# Editing a minibinder against a Bdellovibrio Hpt domain-containing protein

The target was an Hpt domain-containing protein from Bdellovibrio sp.

Target sequence: MSEKIDIPLDARLKYVERRKQDLADCRTAISKLDFKCLERVGHQIKGNATTFGFDELSTIAIEMENQALKKDVEKLKTTLKKFETYLARLK

Starting minibinder: SPKKYDYDLKLREIEEDGEKVTVAEFKFYDKNGKNVIDVTFYLREVDGKLKVKIIVKHKGKVFEMRYTTKGISKKDIIDSAIDMADVFV

Predicted structure:
């Protein structure tokens, strides 16, 4: 049984667009020290990123969720940079 | 902002292979009341973890997603279903 499904190209592209919206929300959240927002976004992305073929994004989301739980602002800033860099590499 | 879609949500429990499964069924409708996508969550507790299966039905095609988590809130389920509708439609 495969855990991955052939996702249509347009759905994959829309998925990435919505994750860019998440990144913007996370940057706002960190500036306000809204760790619950960062935790929630990380939790949701880890649940679906692998299915859309974005395993590294799932790893980034797990890091973000854990760092938000620890309220580790400096690691969160680093992780959001990874998030941005990864999304910028996707087409 | 206006919502892109209206939706109905039905929550129920079923038994599958002797285990309780919580089922959250979303039907999304366009502005004309036409059903455009269905998103269904199946939630099964196994070994202290929650196994989640999501079935998306869109334009006669079926997509399946699976993951394991410590837990999921009703708000998380709703947000995830809306996210899937926006991604596929």
């Amino acid at each position: 049984m495969s855990e991955k499904i052939d996702i249509p190209l347009d759905a994959r592209l829309k998925y990435v667009e919505r994750r860019k919206q998440d990144l913007a929300d996370c940057r706002t959240a960190i500036s306000k020290l809204d760790f619950k927002c960062l935790e929630r976004v990380g939790h949701q992305i880890k649940g679906n990123a692998t299915t859309f073929g974005f395993d590294e994004l799932s790893t980034i989301a797990i890091e973000m969720e854990n760092q938000a739980l620890k309220k580790d602002v400096e690691k969160l800033k680093t992780t959001l940079k990874k998030f941005e860099t990864y999304l910028a590499r996707l087409k | 902002s206006p919502k892109k879609y209206d939706y109905d949500l039905k929550l129920r429990e079923i038994e599958e292979d002797g285990e309780k499964v919580t089922v959250a069924e979303f039907k999304f409708y366009d502005k004309n009341g036409k059903n455009v996508i269905d998103v269904t969550f199946y939630l099964r507790e196994v070994d202290g973890k929650l196994k989640v299966k999501i079935i998306v039905k869109h334009k006669g095609k079926v997509f399946e997603m699976r993951y394991t988590t410590k837990g999921i809130s009703k708000k998380d389920i709703i947000d995830s279903a809306i996210d899937m509708a926006d991604v596929f439609v």

All structures and outcomes here are model predictions, and none was tested experimentally.

## Trial 1

According to the model, changing aspartate 86 to asparagine and phenylalanine 88 to leucine likely weakened binding greatly. On the binder's helix, Asp86 had formed a salt bridge with the target's Arg18, while Phe88 lay against target Ala11 and Phe52. The edits removed a charge and an aromatic ring together, and no reliable complex emerged, so neither could be blamed individually. The starting design remained the baseline.

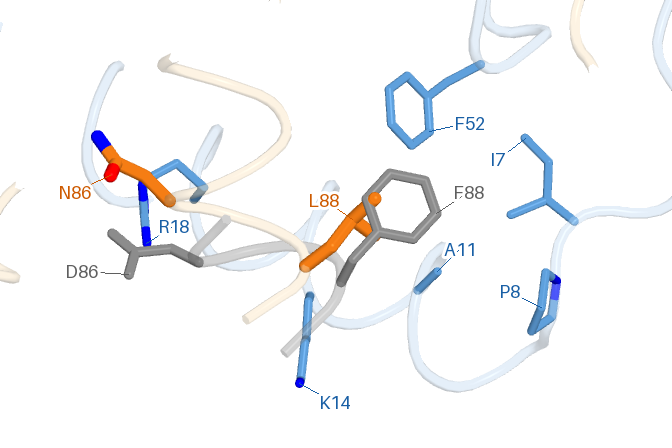
Aspartate 86 to asparagine and phenylalanine 88 to leucine are shown near target Ala11, Arg18 and Phe52, with old side chains gray, new ones orange and target residues blue. In every panel, a dashed line is a polar contact in that particular model; a bond that most other predictions lack is treated as absent in the text.

## Trial 2

Computed against the baseline, tyrosine 67 to phenylalanine was strongly negative for binding. Tyr67, on the binder's fifth strand, had rested on the target's Gly47, where the absence of a side chain leaves room for a ring. Phenylalanine kept the ring, yet the model could not place the variant with confidence. The hydroxyl apparently mattered, although the Gly47 contact did not explain why.

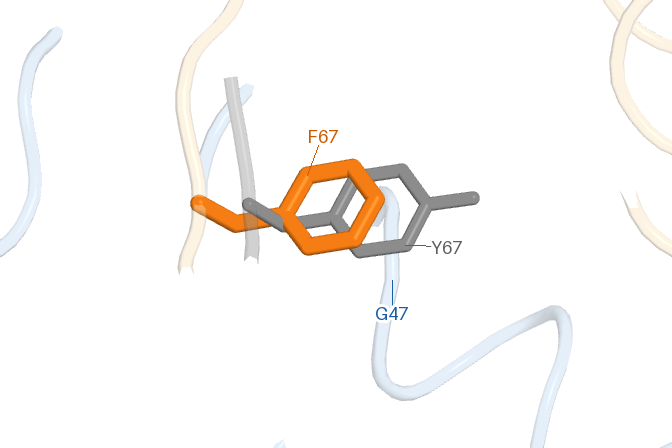
Tyrosine 67 to phenylalanine is shown beside target Gly47.

## Trial 3

The predicted outcome of phenylalanine 63 to tyrosine with serine 80 to phenylalanine was a gain in binding. On the binder's strand, position 63 traded the target's Ile5 for Ile7 and kept Pro8. On its helix, Ser80 had only grazed target Gln44, whereas Phe80 covered Gln44, Gly47 and Asn48. Binder Val87 also picked up target Arg18.

A ring filling the space over a glycine was a plausible source of the gain, but the edits were not separated. Both entered the baseline.

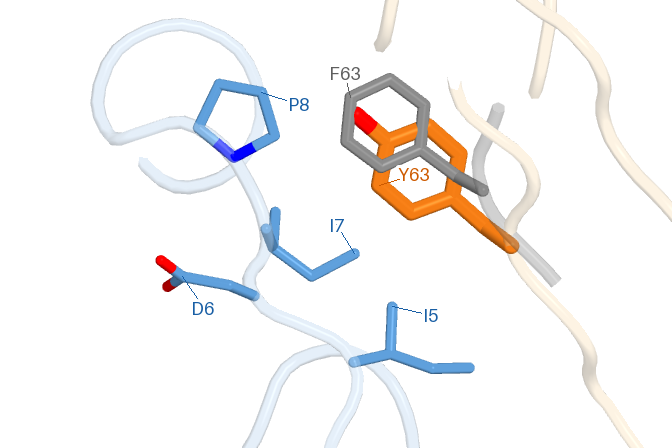
Phenylalanine 63 to tyrosine is shown with target Ile5, Asp6, Ile7 and Pro8.

## Trial 4

With methionine 65 changed to phenylalanine and aspartate 86 to glutamine, predicted affinity fell. The binder's Met65, on the fifth strand, had nestled against target Asn48, Thr51 and Phe52. Phe65 kept only Thr51 of these and reached Ile7 instead, perhaps because a rigid ring could not follow methionine's path.

Binder Gln86 still touched target Arg18, without the salt bridge. The binder's Phe80 also lost target Gln44, and its Val87 lost Arg18. The pair was dropped.

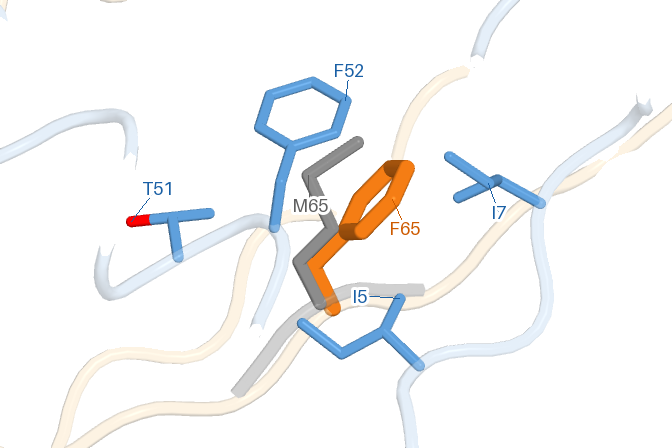
Methionine 65 to phenylalanine is shown near target Ile7, Thr51 and Phe52, with the old binder laid onto the new pose.

## Trial 5

For methionine 65 to tryptophan, modelled binding was far lower. No dependable pose remained to inspect. The indole is much bulkier than methionine's slender chain, and it probably could not fit the space bounded by the target's Asn48, Thr51 and Phe52. The baseline kept Met65.

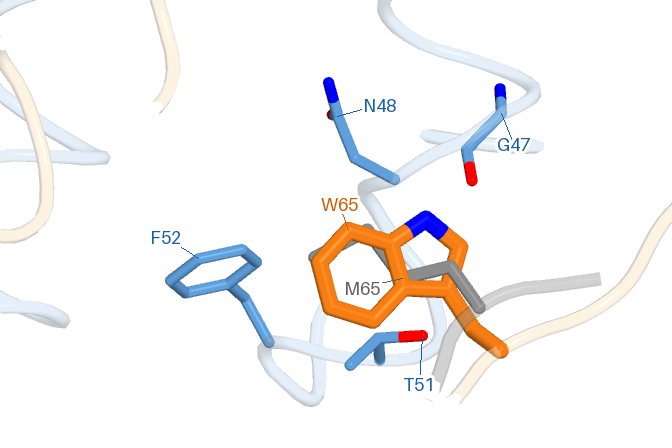
Methionine 65 to tryptophan is laid onto the earlier pose near target Asn48, Thr51 and Phe52.

## Trial 6

The model suggested that threonine 69 to aspartate with aspartate 79 to valine sharply diminished binding. The binder's Thr69, on the fifth strand, had leaned on target His43, while its helical Asp79 only brushed target Arg40 and Gln44.

The variant had no convincing placement. Adding a charge beside the histidine might have hurt, as might removing one near the arginine, but this trial could not distinguish them. Neither edit was kept.

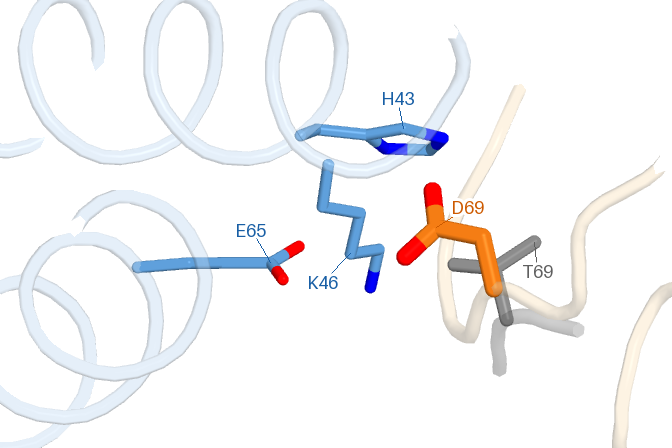
Threonine 69 to aspartate is laid onto the earlier pose near target His43, Lys46 and Glu65.

## Trial 7

Relative to the baseline, valine 87 to serine was computed to be very unfavorable for binding. From the binder's helix, Val87 had sat among the target's Ala11, Tyr15, Arg18 and Phe52, a largely hydrophobic setting. Serine offered less surface and a hydroxyl that is costly to bury, which probably explained why the model found no secure arrangement.

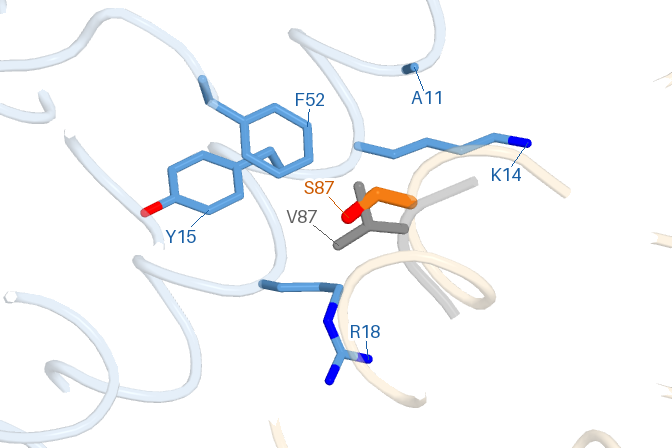
Valine 87 to serine is shown among target Ala11, Tyr15, Arg18 and Phe52.

## Trial 8

The modelled result of methionine 65 to threonine was a large loss of binding. Where the binder's methionine had engaged target Asn48, Thr51 and Phe52, the short threonine only skimmed Ile5 and Thr51, and the pose shifted.

Binder Asp76 and Asp83 gained hydrogen bonds to target His43 and Asn48, respectively, and binder Phe88 reached target Pro8. However, binder Tyr63 left target Ile7, and binder Tyr67 lost the packing and hydrogen bond it made with His43 in the baseline. The new contacts apparently could not replace the original fit, so Met65 stayed.

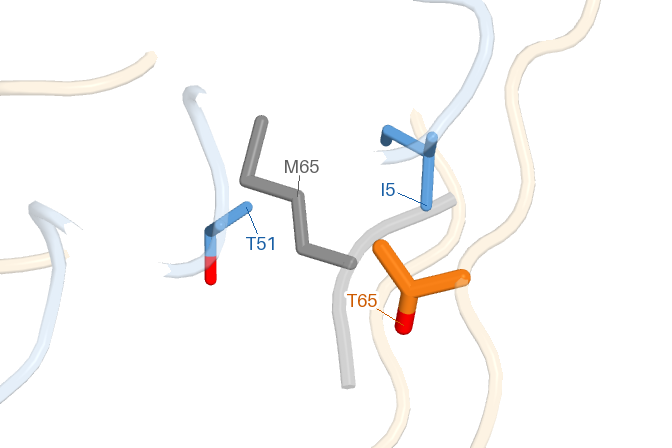
Methionine 65 to threonine is shown near target Ile5 and Thr51, with the old binder laid onto the new pose.

## Trial 9

When threonine 68 was changed to valine, predicted affinity held about steady. Both side chains made only glancing contact with the target's Lys46. Strand residues alternate in direction, so position 68 probably pointed away from the face presented by the binder's Tyr67 and Thr69, leaving its hydroxyl little role in binding. The baseline was unchanged.

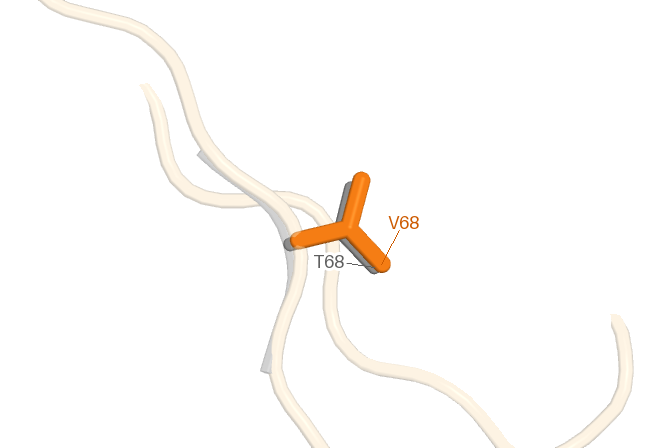
Threonine 68 to valine is shown, with no target residue close enough to draw.

## Trial 10

For threonine 69 to glycine, expected binding was much lower, and the model settled on no trustworthy complex. Glycine removed the binder side chain that had rested on target His43. It also makes a strand more flexible, so lost packing and a looser backbone could both have contributed. Thr69 was retained.

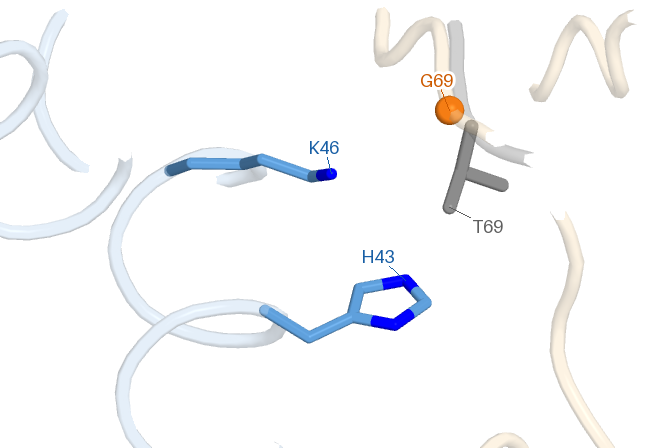
Threonine 69 to glycine is laid onto the earlier pose beside target His43 and Lys46.

## Trial 11

By the model's account, methionine 65 to alanine likely reduced binding severely. A lone methyl group could hardly span the target's Asn48, Thr51 and Phe52, and no credible pose was found. Since both shorter and bulkier replacements had fared poorly, this site seemed to need methionine's combination of reach and flexibility.

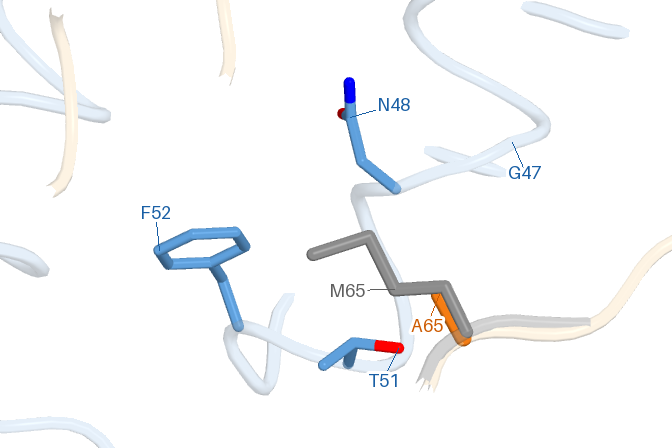
Methionine 65 to alanine is laid onto the earlier pose near target Asn48, Thr51 and Phe52.

## Trial 12

Computed against the baseline, aspartate 83 to tyrosine was heavily negative for binding. Asp83, on the binder's helix, had formed salt bridges with both Arg18 and Arg19 of the target. Tyrosine put a large neutral ring where a compact carboxylate had balanced two positive charges. Lost charge pairing, crowding or both probably left the variant without a well-defined placement, and Asp83 stayed.

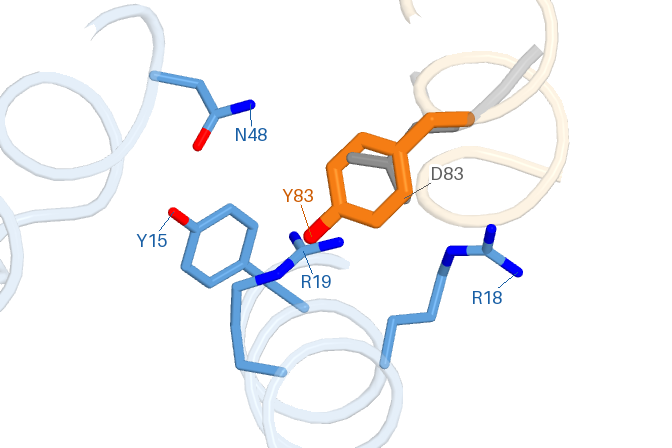
Aspartate 83 to tyrosine is laid onto the earlier pose near target Tyr15, Arg18, Arg19 and Asn48.

## Trial 13

The predicted outcome of tyrosine 67 to histidine was a steep loss of binding, with no reliable pose. In this baseline, the binder's Tyr67 hydrogen-bonded to target His43 and lay against His43, Lys46 and Gly47. Histidine can form hydrogen bonds but is shorter, while the phenylalanine tried earlier had the ring without the hydroxyl. Together they suggested that the site needed both tyrosine's reach and its polar tip.

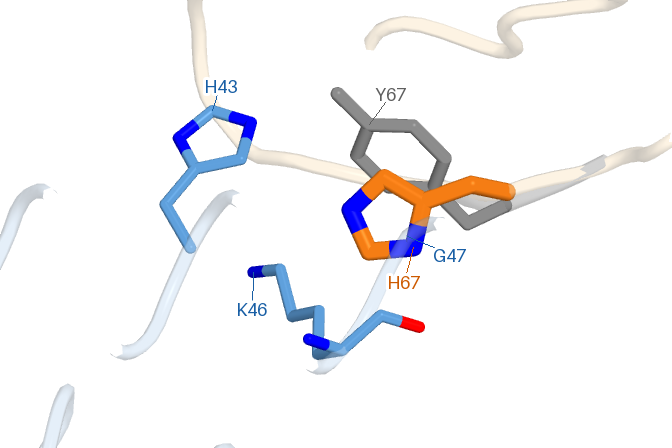
Tyrosine 67 to histidine is laid onto the earlier pose near target His43, Lys46 and Gly47.

## Trial 14

With aspartate 86 changed to glutamine on its own, predicted affinity rose. The binder's Gln86 still lay along target Arg18, but the salt bridge disappeared, as did binder Val87's contact with that arginine. These contacts did not explain the gain. Glutamine suits a helix better than aspartate, and binder Asp83 may already have supplied enough negative charge.

Gln86 joined the baseline. The result also pointed to the binder's Phe65 as the likely cause of the loss in trial 4.

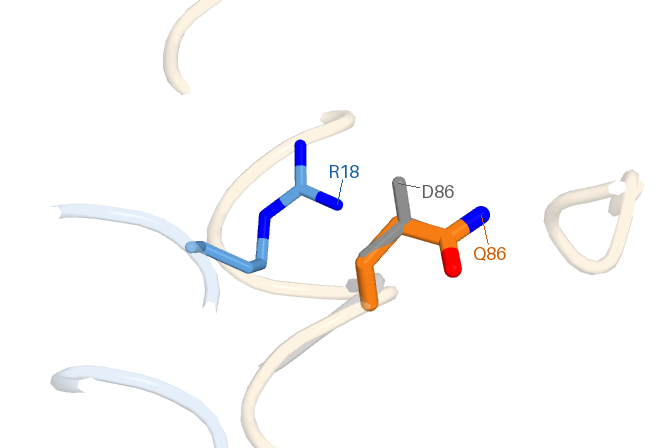
Aspartate 86 to glutamine is shown beside target Arg18.

## Trial 15

For valine 87 to phenylalanine, computed binding was far lower. The binder's valine had fitted against target Ala11, Tyr15 and Phe52, whereas the variant could not be positioned with any certainty. Taken with the serine result, this suggested a snug hydrophobic site with no room for an aromatic ring. Val87 stayed.

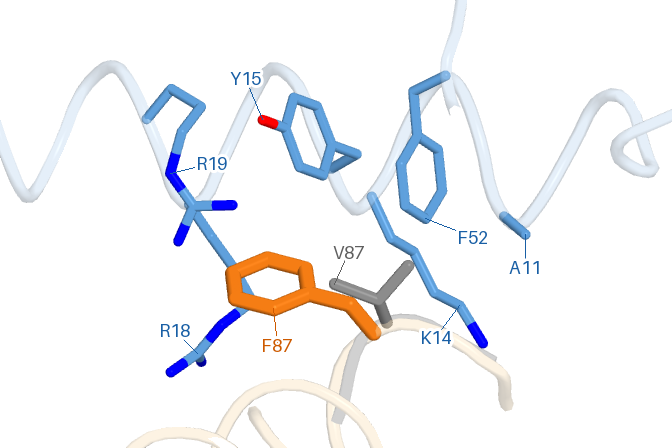
Valine 87 to phenylalanine is laid onto the earlier pose among target Ala11, Tyr15, Arg18 and Phe52.

## Trial 16

According to the model, arginine 66 to isoleucine likely enhanced binding. Neither side chain, on the binder's fifth strand, touched the target consistently. Farther along, however, binder Thr69 gained a hydrogen bond to target Lys46, and Ile72 in a binder loop came to rest on target His43.

The effect was presumably indirect. Isoleucine favors strand conformations and may have steadied the segment carrying several interface residues. Ile66 was carried into the baseline.

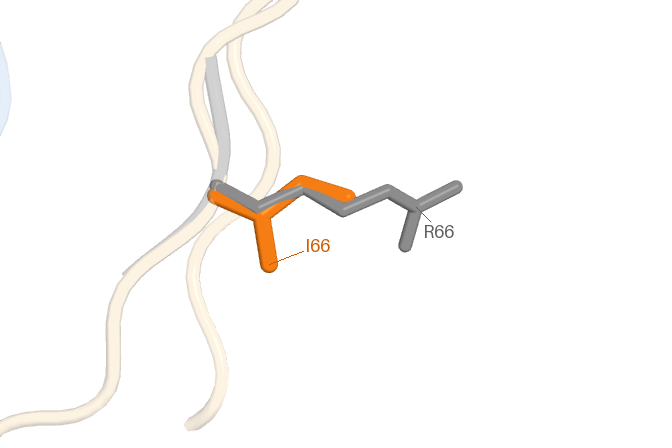
Arginine 66 to isoleucine is shown, with no target residue close enough to draw.

## Trial 17

Compared with the baseline, phenylalanine 80 to valine was computed to be strongly negative for binding, and gave no convincing complex. The binder's ring had spread over target Gln44, Gly47 and Asn48, a span valine probably could not cover. Size was unlikely to be the whole story, since the starting design had a pose with serine here. Valine's branching may also have sat poorly in the helix. Phe80 was kept.

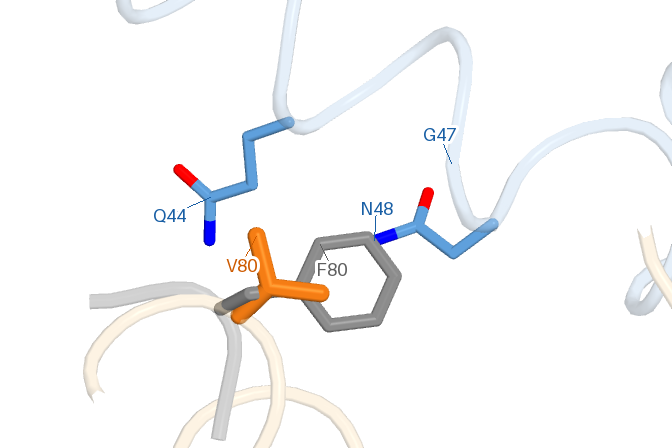
Phenylalanine 80 to valine is shown near target Gln44, Gly47 and Asn48.

## Trial 18

The modelled outcome of threonine 69 to lysine was a large loss of binding. The binder's Thr69 had been touching target His43 and hydrogen-bonding to Lys46. Lysine would bring a long, positively charged chain next to that target lysine, and no dependable pose resulted. Alongside the glycine and aspartate variants, this suggested a preference for a compact, neutral side chain suited to a strand. The edit was dropped.

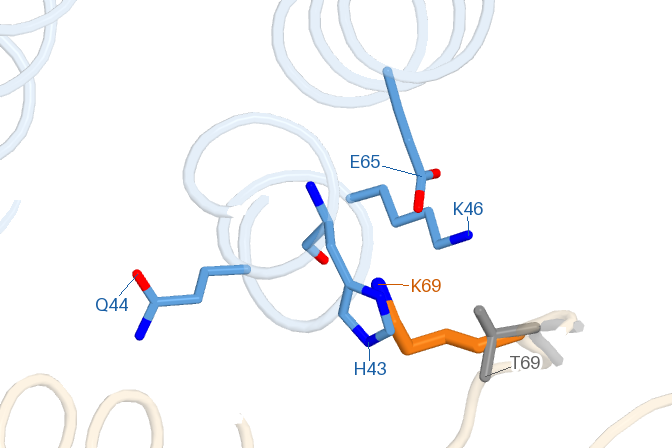
Threonine 69 to lysine is laid onto the earlier pose near target His43, Gln44, Lys46 and Glu65.

## The final design

The best design was the baseline from trial 16. It carried phenylalanine 63 to tyrosine, arginine 66 to isoleucine, serine 80 to phenylalanine and aspartate 86 to glutamine. It was predicted to bind far better than the start, with a confidently modelled interface.

Final sequence: SPKKYDYDLKLREIEEDGEKVTVAEFKFYDKNGKNVIDVTFYLREVDGKLKVKIIVKHKGKVYEMIYTTKGISKKDIIDFAIDMAQVFV

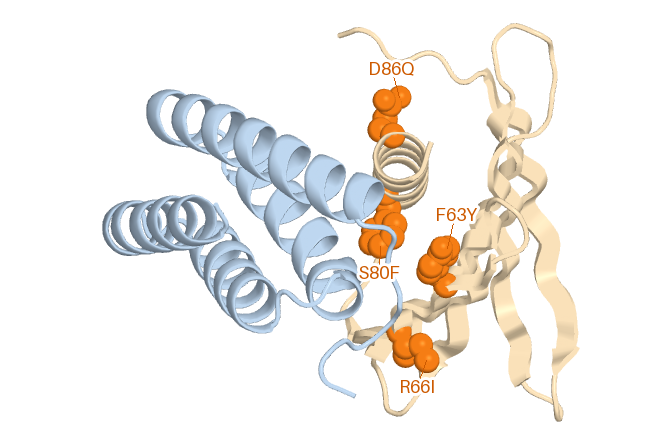
The whole final complex is shown with the target pale blue, the binder pale orange and the side chains that differ from the start as orange spheres.

## What this target wants from a binder

The predictions favored a strand and a helix laid together against the target. On the binder's strand, they favored flexible Met65 against target Asn48, Thr51 and Phe52, Tyr67 over target Gly47 with a hydrogen bond to His43, and compact Thr69 beside target His43 and Lys46. Binder Tyr63 covered target Ile7 and Pro8, while Ile66 seemed to help indirectly.

On the binder's helix, they favored aromatic Phe80 over target Gln44, Gly47 and Asn48, acidic Asp83 facing target Arg18 and Arg19, and neutral Gln86 along Arg18. Small, hydrophobic Val87 suited the target's Ala11, Tyr15 and Phe52. Binder Phe88 added packing on target Ile7, Ala11 and Phe52, though it was never edited alone. Backbone hydrogen bonds joined binder Glu64 to target Thr51 and binder Val89 to target Lys14.

The predictions argued against shortening binder position 65 or making it aromatic, and against losing tyrosine's reach or hydroxyl at 67. They also disfavored glycine or lysine at 69, valine at 80, a bulky neutral residue at 83, and either a polar or an aromatic side chain at 87.